Editing a minibinder against a phage head closure protein

The target was the phage head closure protein from Viridibacillus: MDEFPHEVIIQSLEAVYDDSGGFEEKWVTIDTIDAFVDTPTSDESFKAQQLQTKLDRFMYYEYRDDLTADMRILFGAEVYEFAGDPMDQGGMNEKMRVPLKKVKSNSQDNV

The starting binder was an 81-residue minibinder: SDEYLDLVVLIGREGDERERRLAVRALRRAIIKGKISEEVLEELRDLALRENPENAEIIERNFKSLFKSYIRMKAQREANQ

Here is the predicted structure of the unmutated complex.
Amino acid sequence: MDEFPHEVIIQSLEAVYDDSGGFEEKWVTIDTIDAFVDTPTSDESFKAQQLQTKLDRFMYYEYRDDLTADMRILFGAEVYEFAGDPMDQGGMNEKMRVPLKKVKSNSQDNV
Amino acid sequence: SDEYLDLVVLIGREGDERERRLAVRALRRAIIKGKISEEVLEELRDLALRENPENAEIIERNFKSLFKSYIRMKAQREANQ
Repeated sequence: MDEFPHEVIIQSLEAVYDDSGGFEEKWVTIDTIDAFVDTPTSDESFKAQQLQTKLDRFMYYEYRDDLTADMRILFGAEVYEFAGDPMDQGGMNEKMRVPLKKVKSNSQDNV
Repeated sequence: SDEYLDLVVLIGREGDERERRLAVRALRRAIIKGKISEEVLEELRDLALRENPENAEIIERNFKSLFKSYIRMKAQREANQ
């Protein structure tokens, strides 16, 4: 229960074709899950900076094998893309972790 | 109902993670669209376990996740009526 206190919406980029022979890619919601979106440790942030990779958060979630590195999540008003492959924590098929990078919103925060 | 049987076979197969991943994703999509009852989902899990008992751990964990998606879908539809 307390292990995954956050609700996140998972999206995949899918091609949508129109009648004119063109297509566009759209983010399609594929699930809503309970997860834990956490801040990297200072060591993890430092290593990502040394590798010139953006790492803003980690997401932990219960084991499943249908999430891939080309996905993103919606967490509240924030959008995070996966910054790498989901990885099985501890190797026992119990808990996954995926690195996240925050993406700038296309909309203004006009609350 | 018989359209999901091929997906169940793929979910239980070891050694082809891409095919299993796509099958789980397809079944979850059907669940979220409300096309699968709880009873049918239980039958599909039981079938997967019978067809590939050596892979029970992988099957159980993926179906546990699928059932959570079902429960969330039901709760959302009840809240929206």

Every structure and outcome described here was a computed prediction, not a laboratory measurement.

1. The first edit was Ser69Phe, in the binder's fourth helix. The starting design had no reliable placement on the target, so Ser69 had no known partner. When the edit was introduced, the predicted complex was weaker. The variant could not be placed reliably either, leaving no contacts to explain the decline.

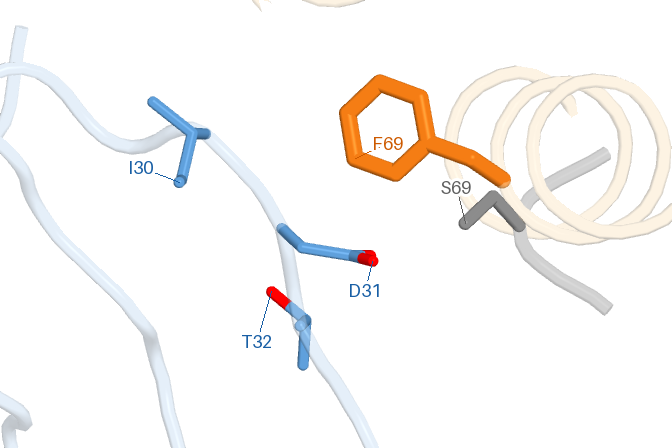
Ser69Phe near the target's Ile30, Asp31 and Thr32, with the old side chain in gray, the new one in orange and target residues in blue. Throughout, dashed lines are the polar contacts of just the one model drawn; the text counts only contacts that most of the models share.

2. Arg61Tyr exchanged a positive side chain for an aromatic one in the same helix, again at a position without defined contacts. The binder was predicted to be looser than the starting design, which remained the best design so far. Its position on the target was still uncertain, and so was the reason for the loss.

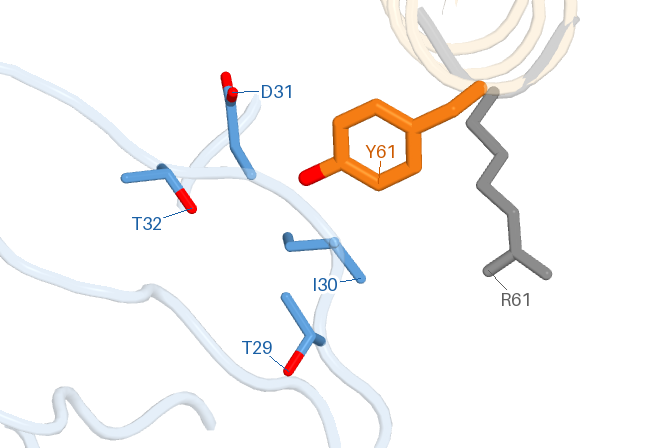
Arg61Tyr with the target's Thr29, Ile30, Asp31 and Thr32.

3. Ile58Arg replaced a hydrophobic residue of helix 4, whose partners were likewise unknown. With this edit applied, predicted binding was enhanced, and the variant became the best design so far. The binder now settled into a definite pose, with helices 2 and 4 facing the target and Arg58 lying against the target's Tyr63. Arginine can rest its flat, charged end on an aromatic ring, and added positive charge probably also suited this acidic surface.

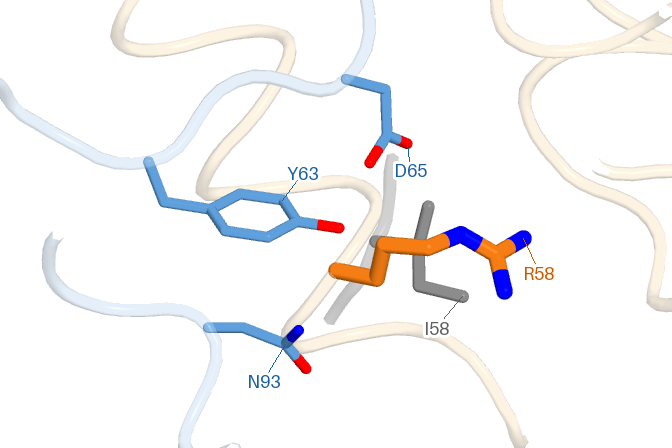
Ile58Arg with the target's Tyr63, Asp65 and Asn93.

4. The next design carried Arg25Gln/Arg61His/Ser69Tyr/Arg72Tyr. The binder's Arg25 had hydrogen-bonded to the target's Thr68, and Ser69 to its Asp31. Arg61 had reached the target's Tyr63, Asn93 and Glu94, while Arg72 had formed salt bridges with its Glu7 and Asp34. The binder's predicted grip was greatly loosened, and the edits were dropped. No dependable pose remained. Losing so much positive charge was a plausible cause, though the bulky tyrosines could also have contributed.

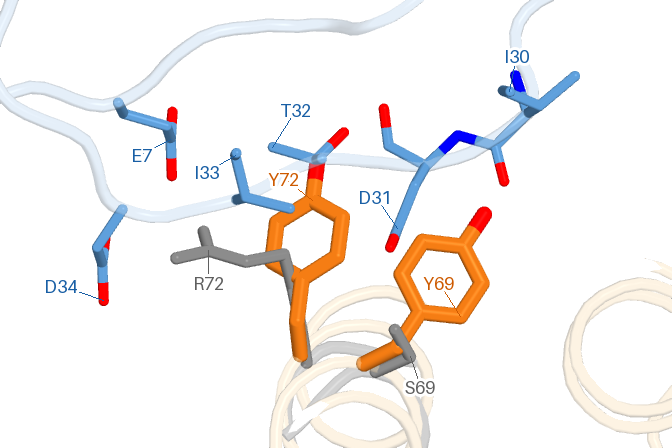
Ser69Tyr and Arg72Tyr with the target's Glu7, Asp31, Thr32 and Asp34.

5. Arg21Asp/Arg28Gln/Arg29Leu/Lys68Val altered three arginines of helix 2 and a lysine of helix 4. Arg21 had rested on the target's Asp65 and Asp66. The others had made salt bridges to the target: Arg28 to Asp31 and Asp66, Arg29 to Glu14, and Lys68 to Glu62. Once these edits were introduced, predicted binding weakened sharply, and they were not kept. The binder no longer docked convincingly, probably because neutral replacements could not sustain the salt bridges and the new aspartate faced an acidic loop.

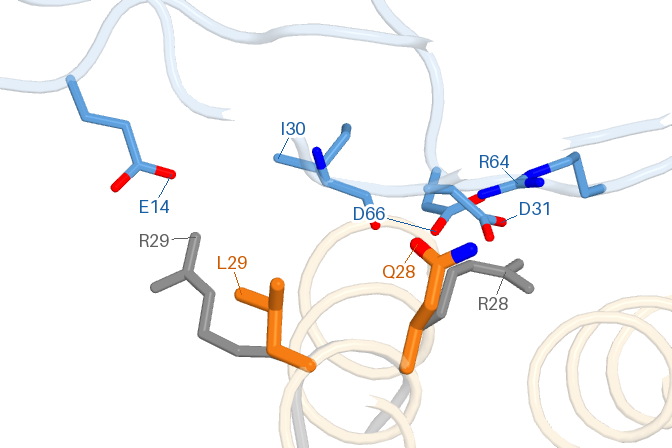
Arg28Gln and Arg29Leu with the target's Glu14, Asp31, Arg64 and Asp66.

6. Val24Leu lengthened a helix 2 side chain that had touched the target's Asp66. The variant was predicted to bind more strongly than the best design so far and took its place. Leu24 covered both Asp65 and Asp66 of the target, and the binder's Lys64 gained packing against the target's Glu62. Leucine's extra reach probably improved the fit, since even acidic residues offer carbon atoms to pack against.

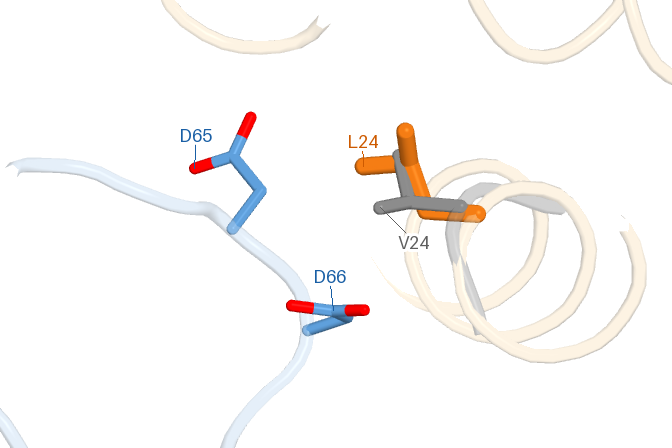
Val24Leu with the target's Asp65 and Asp66.

7. Leu24Pro/Arg28Glu/Arg58Gln/Ser69Thr touched both interface helices. On the target, Leu24 had covered Asp65 and Asp66, Arg28 had bridged Asp31 and Asp66, Arg58 had leaned on Tyr63, and Ser69 had hydrogen-bonded to Asp31. When these edits were made, the modelled complex was far weaker, and the design was set aside. It had no trustworthy pose. Proline tends to disrupt helices, and a glutamate between two aspartates should be repelled, but no single edit could be blamed.

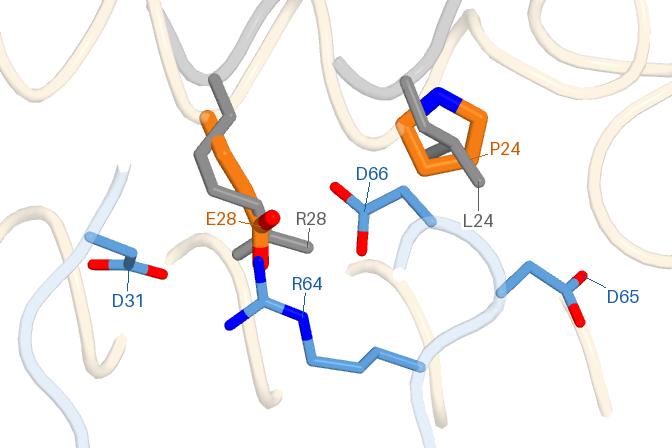
Leu24Pro and Arg28Glu with the target's Asp31, Arg64, Asp65 and Asp66.

8. Arg61Asn/Ser69Asn/Arg72Val lay entirely in helix 4. Arg61 had paired with the target's Glu94 and bonded to its Asn93 backbone, Ser69 had bonded to its Asp31, and Arg72 had paired with its Glu7 and Asp34. The binder came out as likely much looser than the best design so far, which stood. The predicted placement became unreliable. Short, neutral side chains at 61 and 72 presumably lacked the reach and charge to hold these separate acidic patches.

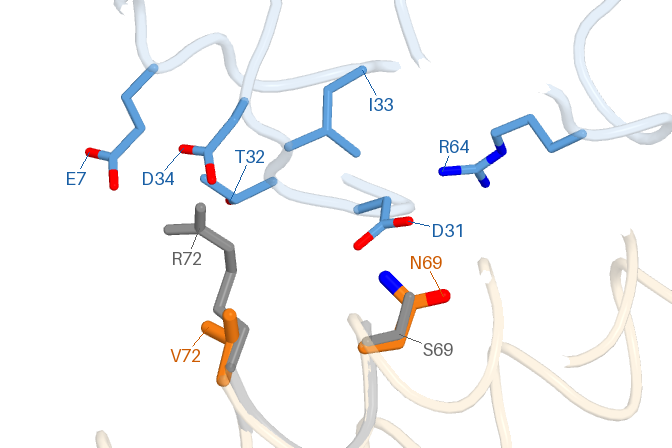
Ser69Asn and Arg72Val with the target's Glu7, Asp31, Ile33 and Asp34.

9. Arg61Met/Lys64Tyr/Ser69Tyr changed residues that had made salt bridges to the target's Glu94 and Glu62 and a hydrogen bond to its Asp31, respectively. With these edits applied, expected binding was greatly reduced, so none was retained. Again no clear pose emerged. Methionine kept much of arginine's length without its charge, hinting that length alone was insufficient, although the accompanying tyrosines left that open.

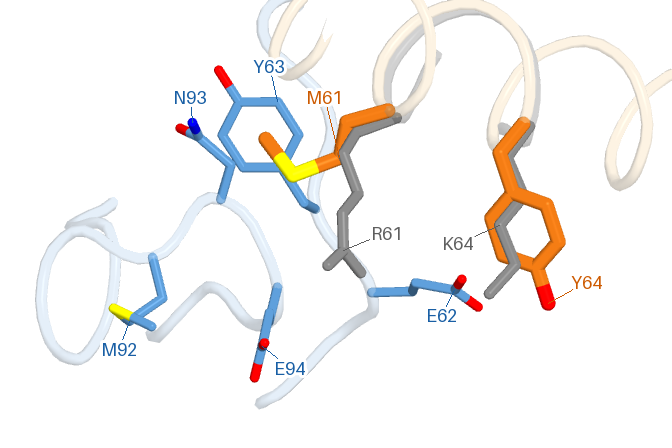
Arg61Met and Lys64Tyr with the target's Glu62, Tyr63, Asn93 and Glu94.

10. The binder was next altered by Arg61Lys/Ser69Thr/Arg72Lys. On the target, Arg61 had engaged Tyr63, Asn93 and Glu94, Ser69 had bonded to Asp31, and Arg72 had engaged Glu7, Thr32, Ile33 and Asp34. The predicted grip was tightened, and all three edits were carried forward. Both lysines preserved the salt bridges. Lys61 added a hydrogen bond to the target's Met92 backbone, while Lys72 gave up one to its Thr32 backbone. Thr69 kept the bond to the target's Asp31 and packed against it, as the binder's Ile32 lost that contact. The binder's Glu57 also came near the target's like-charged Glu94. The set probably refined the fit while conserving charge, but the credit could not be divided.

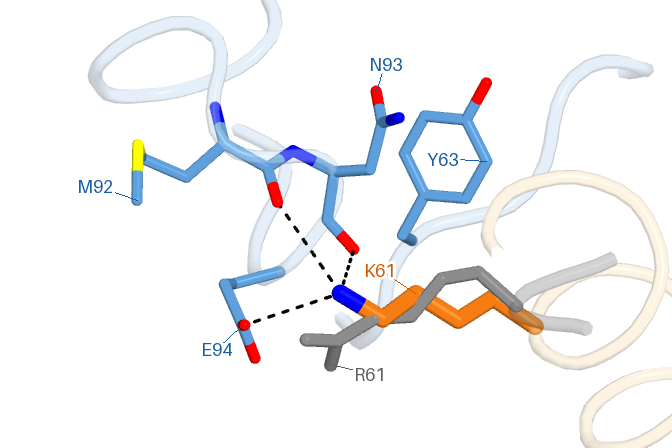
Arg61Lys with the target's Tyr63, Met92, Asn93 and Glu94.

11. Asp46Glu lengthened an acidic residue in helix 3 that had made no lasting contact with the target. Predicted binding stayed about the same, and the edit was not adopted. Glu46 also stayed clear of the target, which probably explained the indifference. The binder's Arg25 picked up contacts with the target's Ser12 and Met71, without evident benefit.

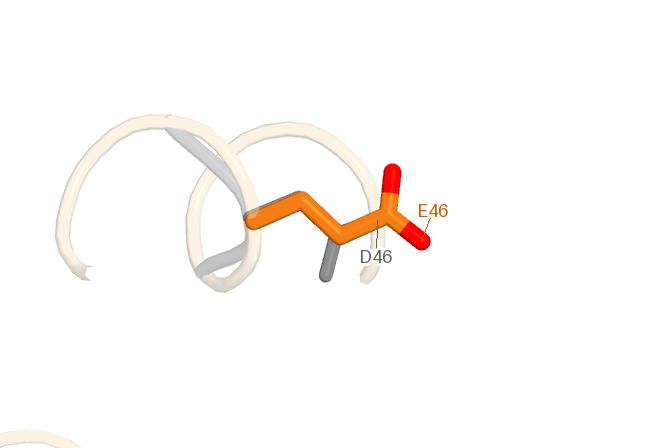
Asp46Glu, with no target residue close enough to be drawn.

12. Asp6Glu/Val8Ala/Lys33Glu/Glu57Asp spanned helices 1, 2 and 4. The first three positions had no persistent target contacts, while Glu57 had sat near the target's Glu94. This variant was computed to bind more strongly and became the best design so far. The shorter Asp57 no longer crowded Glu94 and instead hydrogen-bonded to the target's Asn93. Relief of repulsion was an appealing explanation, but the other edits, though still out of contact, might have helped through the binder's fold.

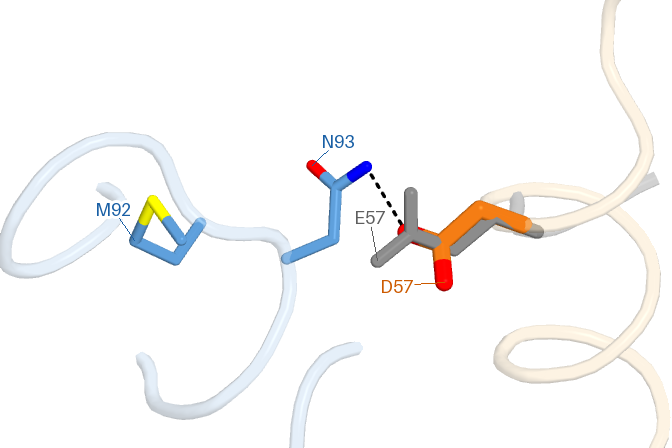
Glu57Asp with the target's Met92 and Asn93.

13. Leu24Val/Arg25Leu/Lys64Asn/Thr69Glu came next. On the target, Leu24 had packed against Asp65 and Asp66, Arg25 against Asp66, Lys64 had paired with Glu62, and Thr69 had bonded to Asp31. When the edits were introduced, the predicted complex was much weaker, and they were discarded. The binder lost its defined pose. Valine at 24 had supported a pose earlier, so suspicion fell more on the lost positive charges and on placing glutamate beside the target's Asp31.

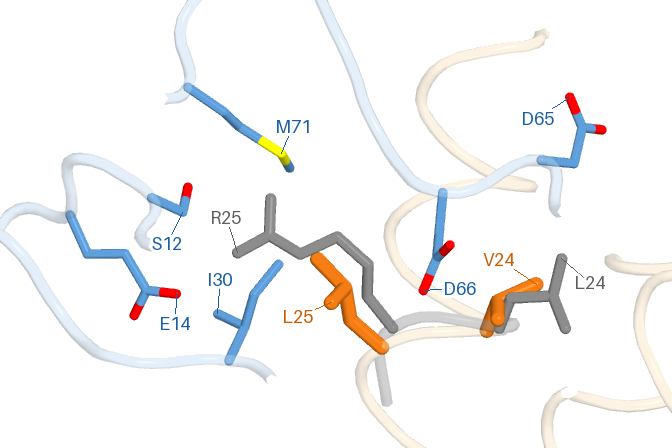
Leu24Val and Arg25Leu with the target's Ser12, Glu14, Asp65 and Asp66.

14. Asn62Tyr enlarged a helix 4 residue that had packed against the target's Asp65 and hydrogen-bonded to both its side chain and backbone. The binder was predicted to be looser than the best design so far, so asparagine stayed. Tyr62 kept the packing and side-chain bond but lost the backbone bond. The binder also lost contacts from Leu24, Asp57 and Arg58 to the target's Asp65, Asn93 and Tyr63, respectively, suggesting that the ring nudged its neighbours away.

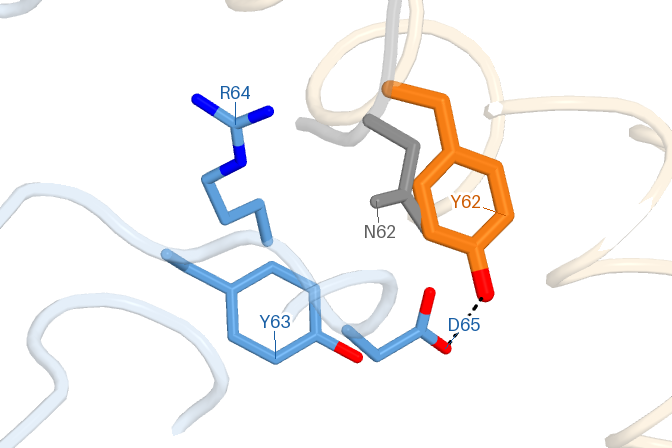
Asn62Tyr with the target's Tyr63, Arg64 and Asp65.

15. Ser65Trp changed a helix 4 residue that had only grazed the target's Tyr63 and Arg64. With this edit applied, modelled binding was drastically reduced, and serine was retained. No credible pose survived. The serine probably occupied a tight space where tryptophan could not fit, so sparse contacts had not meant spare room.

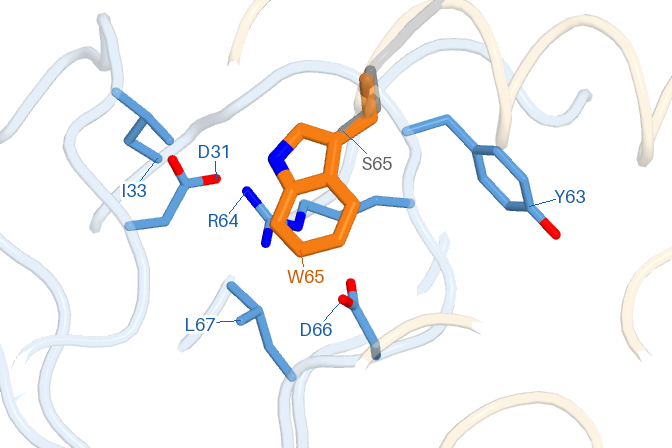
Ser65Trp with the target's Asp31, Ile33, Tyr63 and Arg64.

16. The binder was altered by Leu24Arg/Arg29Asp/Asn62Phe/Lys64Glu. Leu24 and Asn62 had both met the target's Asp65, while Arg29 and Lys64 had paired with its Glu14 and Glu62. The predicted grip was severely loosened, and the edits were rejected. The binder could no longer be placed with confidence. The charge reversals probably turned attraction into repulsion, and phenylalanine could not supply asparagine's hydrogen bonds. Any effect of Arg24 was hidden among these changes.

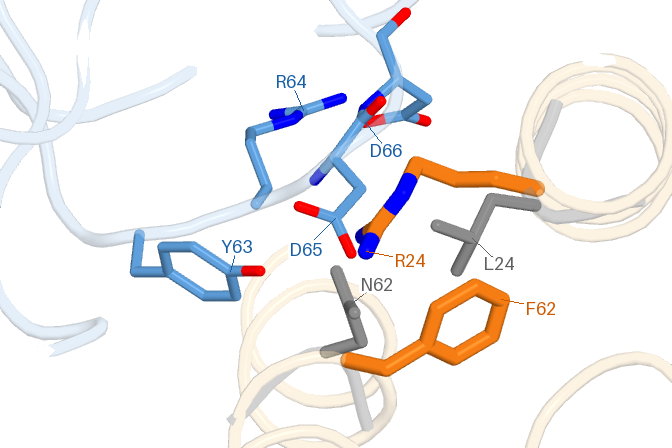
Leu24Arg and Asn62Phe with the target's Tyr63, Arg64, Asp65 and Asp66.

The overall best was design 12, which had a well-defined pose and was predicted to bind far better than the start. It carried Asp6Glu/Val8Ala/Val24Leu/Lys33Glu/Glu57Asp/Ile58Arg/Arg61Lys/Ser69Thr/Arg72Lys.

Its sequence was: SDEYLELAVLIGREGDERERRLALRALRRAIIEGKISEEVLEELRDLALRENPENADRIEKNFKSLFKTYIKMKAQREANQ

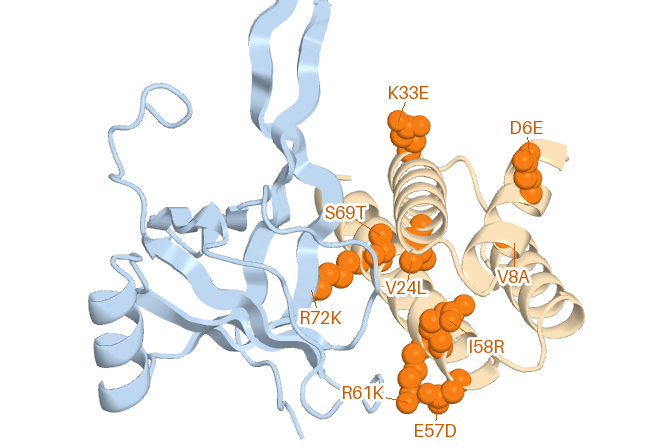
The whole final complex, with the target in pale blue, the binder in pale orange and side chains that differ from the start as orange spheres.

The predictions favored long, positive side chains on helices 2 and 4, matched to the target's acidic residues. In helix 2, Arg20 paired with the target's Asp65, Arg28 with its Asp31 and Asp66, and Arg29 with its Glu14, while Arg21 and Arg25 packed on its Asp66. In helix 4, Lys61 paired with the target's Glu94, Lys64 and Lys68 with its Glu62, and Lys72 with its Glu7 and Asp34.

Between those charges, the predictions favored a close fit: arginine at binder position 58 against the target's Tyr63, leucine at 24 over its Asp65 and Asp66, and asparagine at 62 bonding to its Asp65. Small serine suited position 65. Threonine at 69, beside the target's Asp31, and aspartate at 57, beside its Asn93, were also favored, though only as parts of combined edits.

The predictions argued against bulky aromatic residues at binder positions 62 and 65, and less conclusively at 61 and 69. Above all, they disfavored removing or reversing several positive charges at the interface, since every design that did so lost its predicted pose.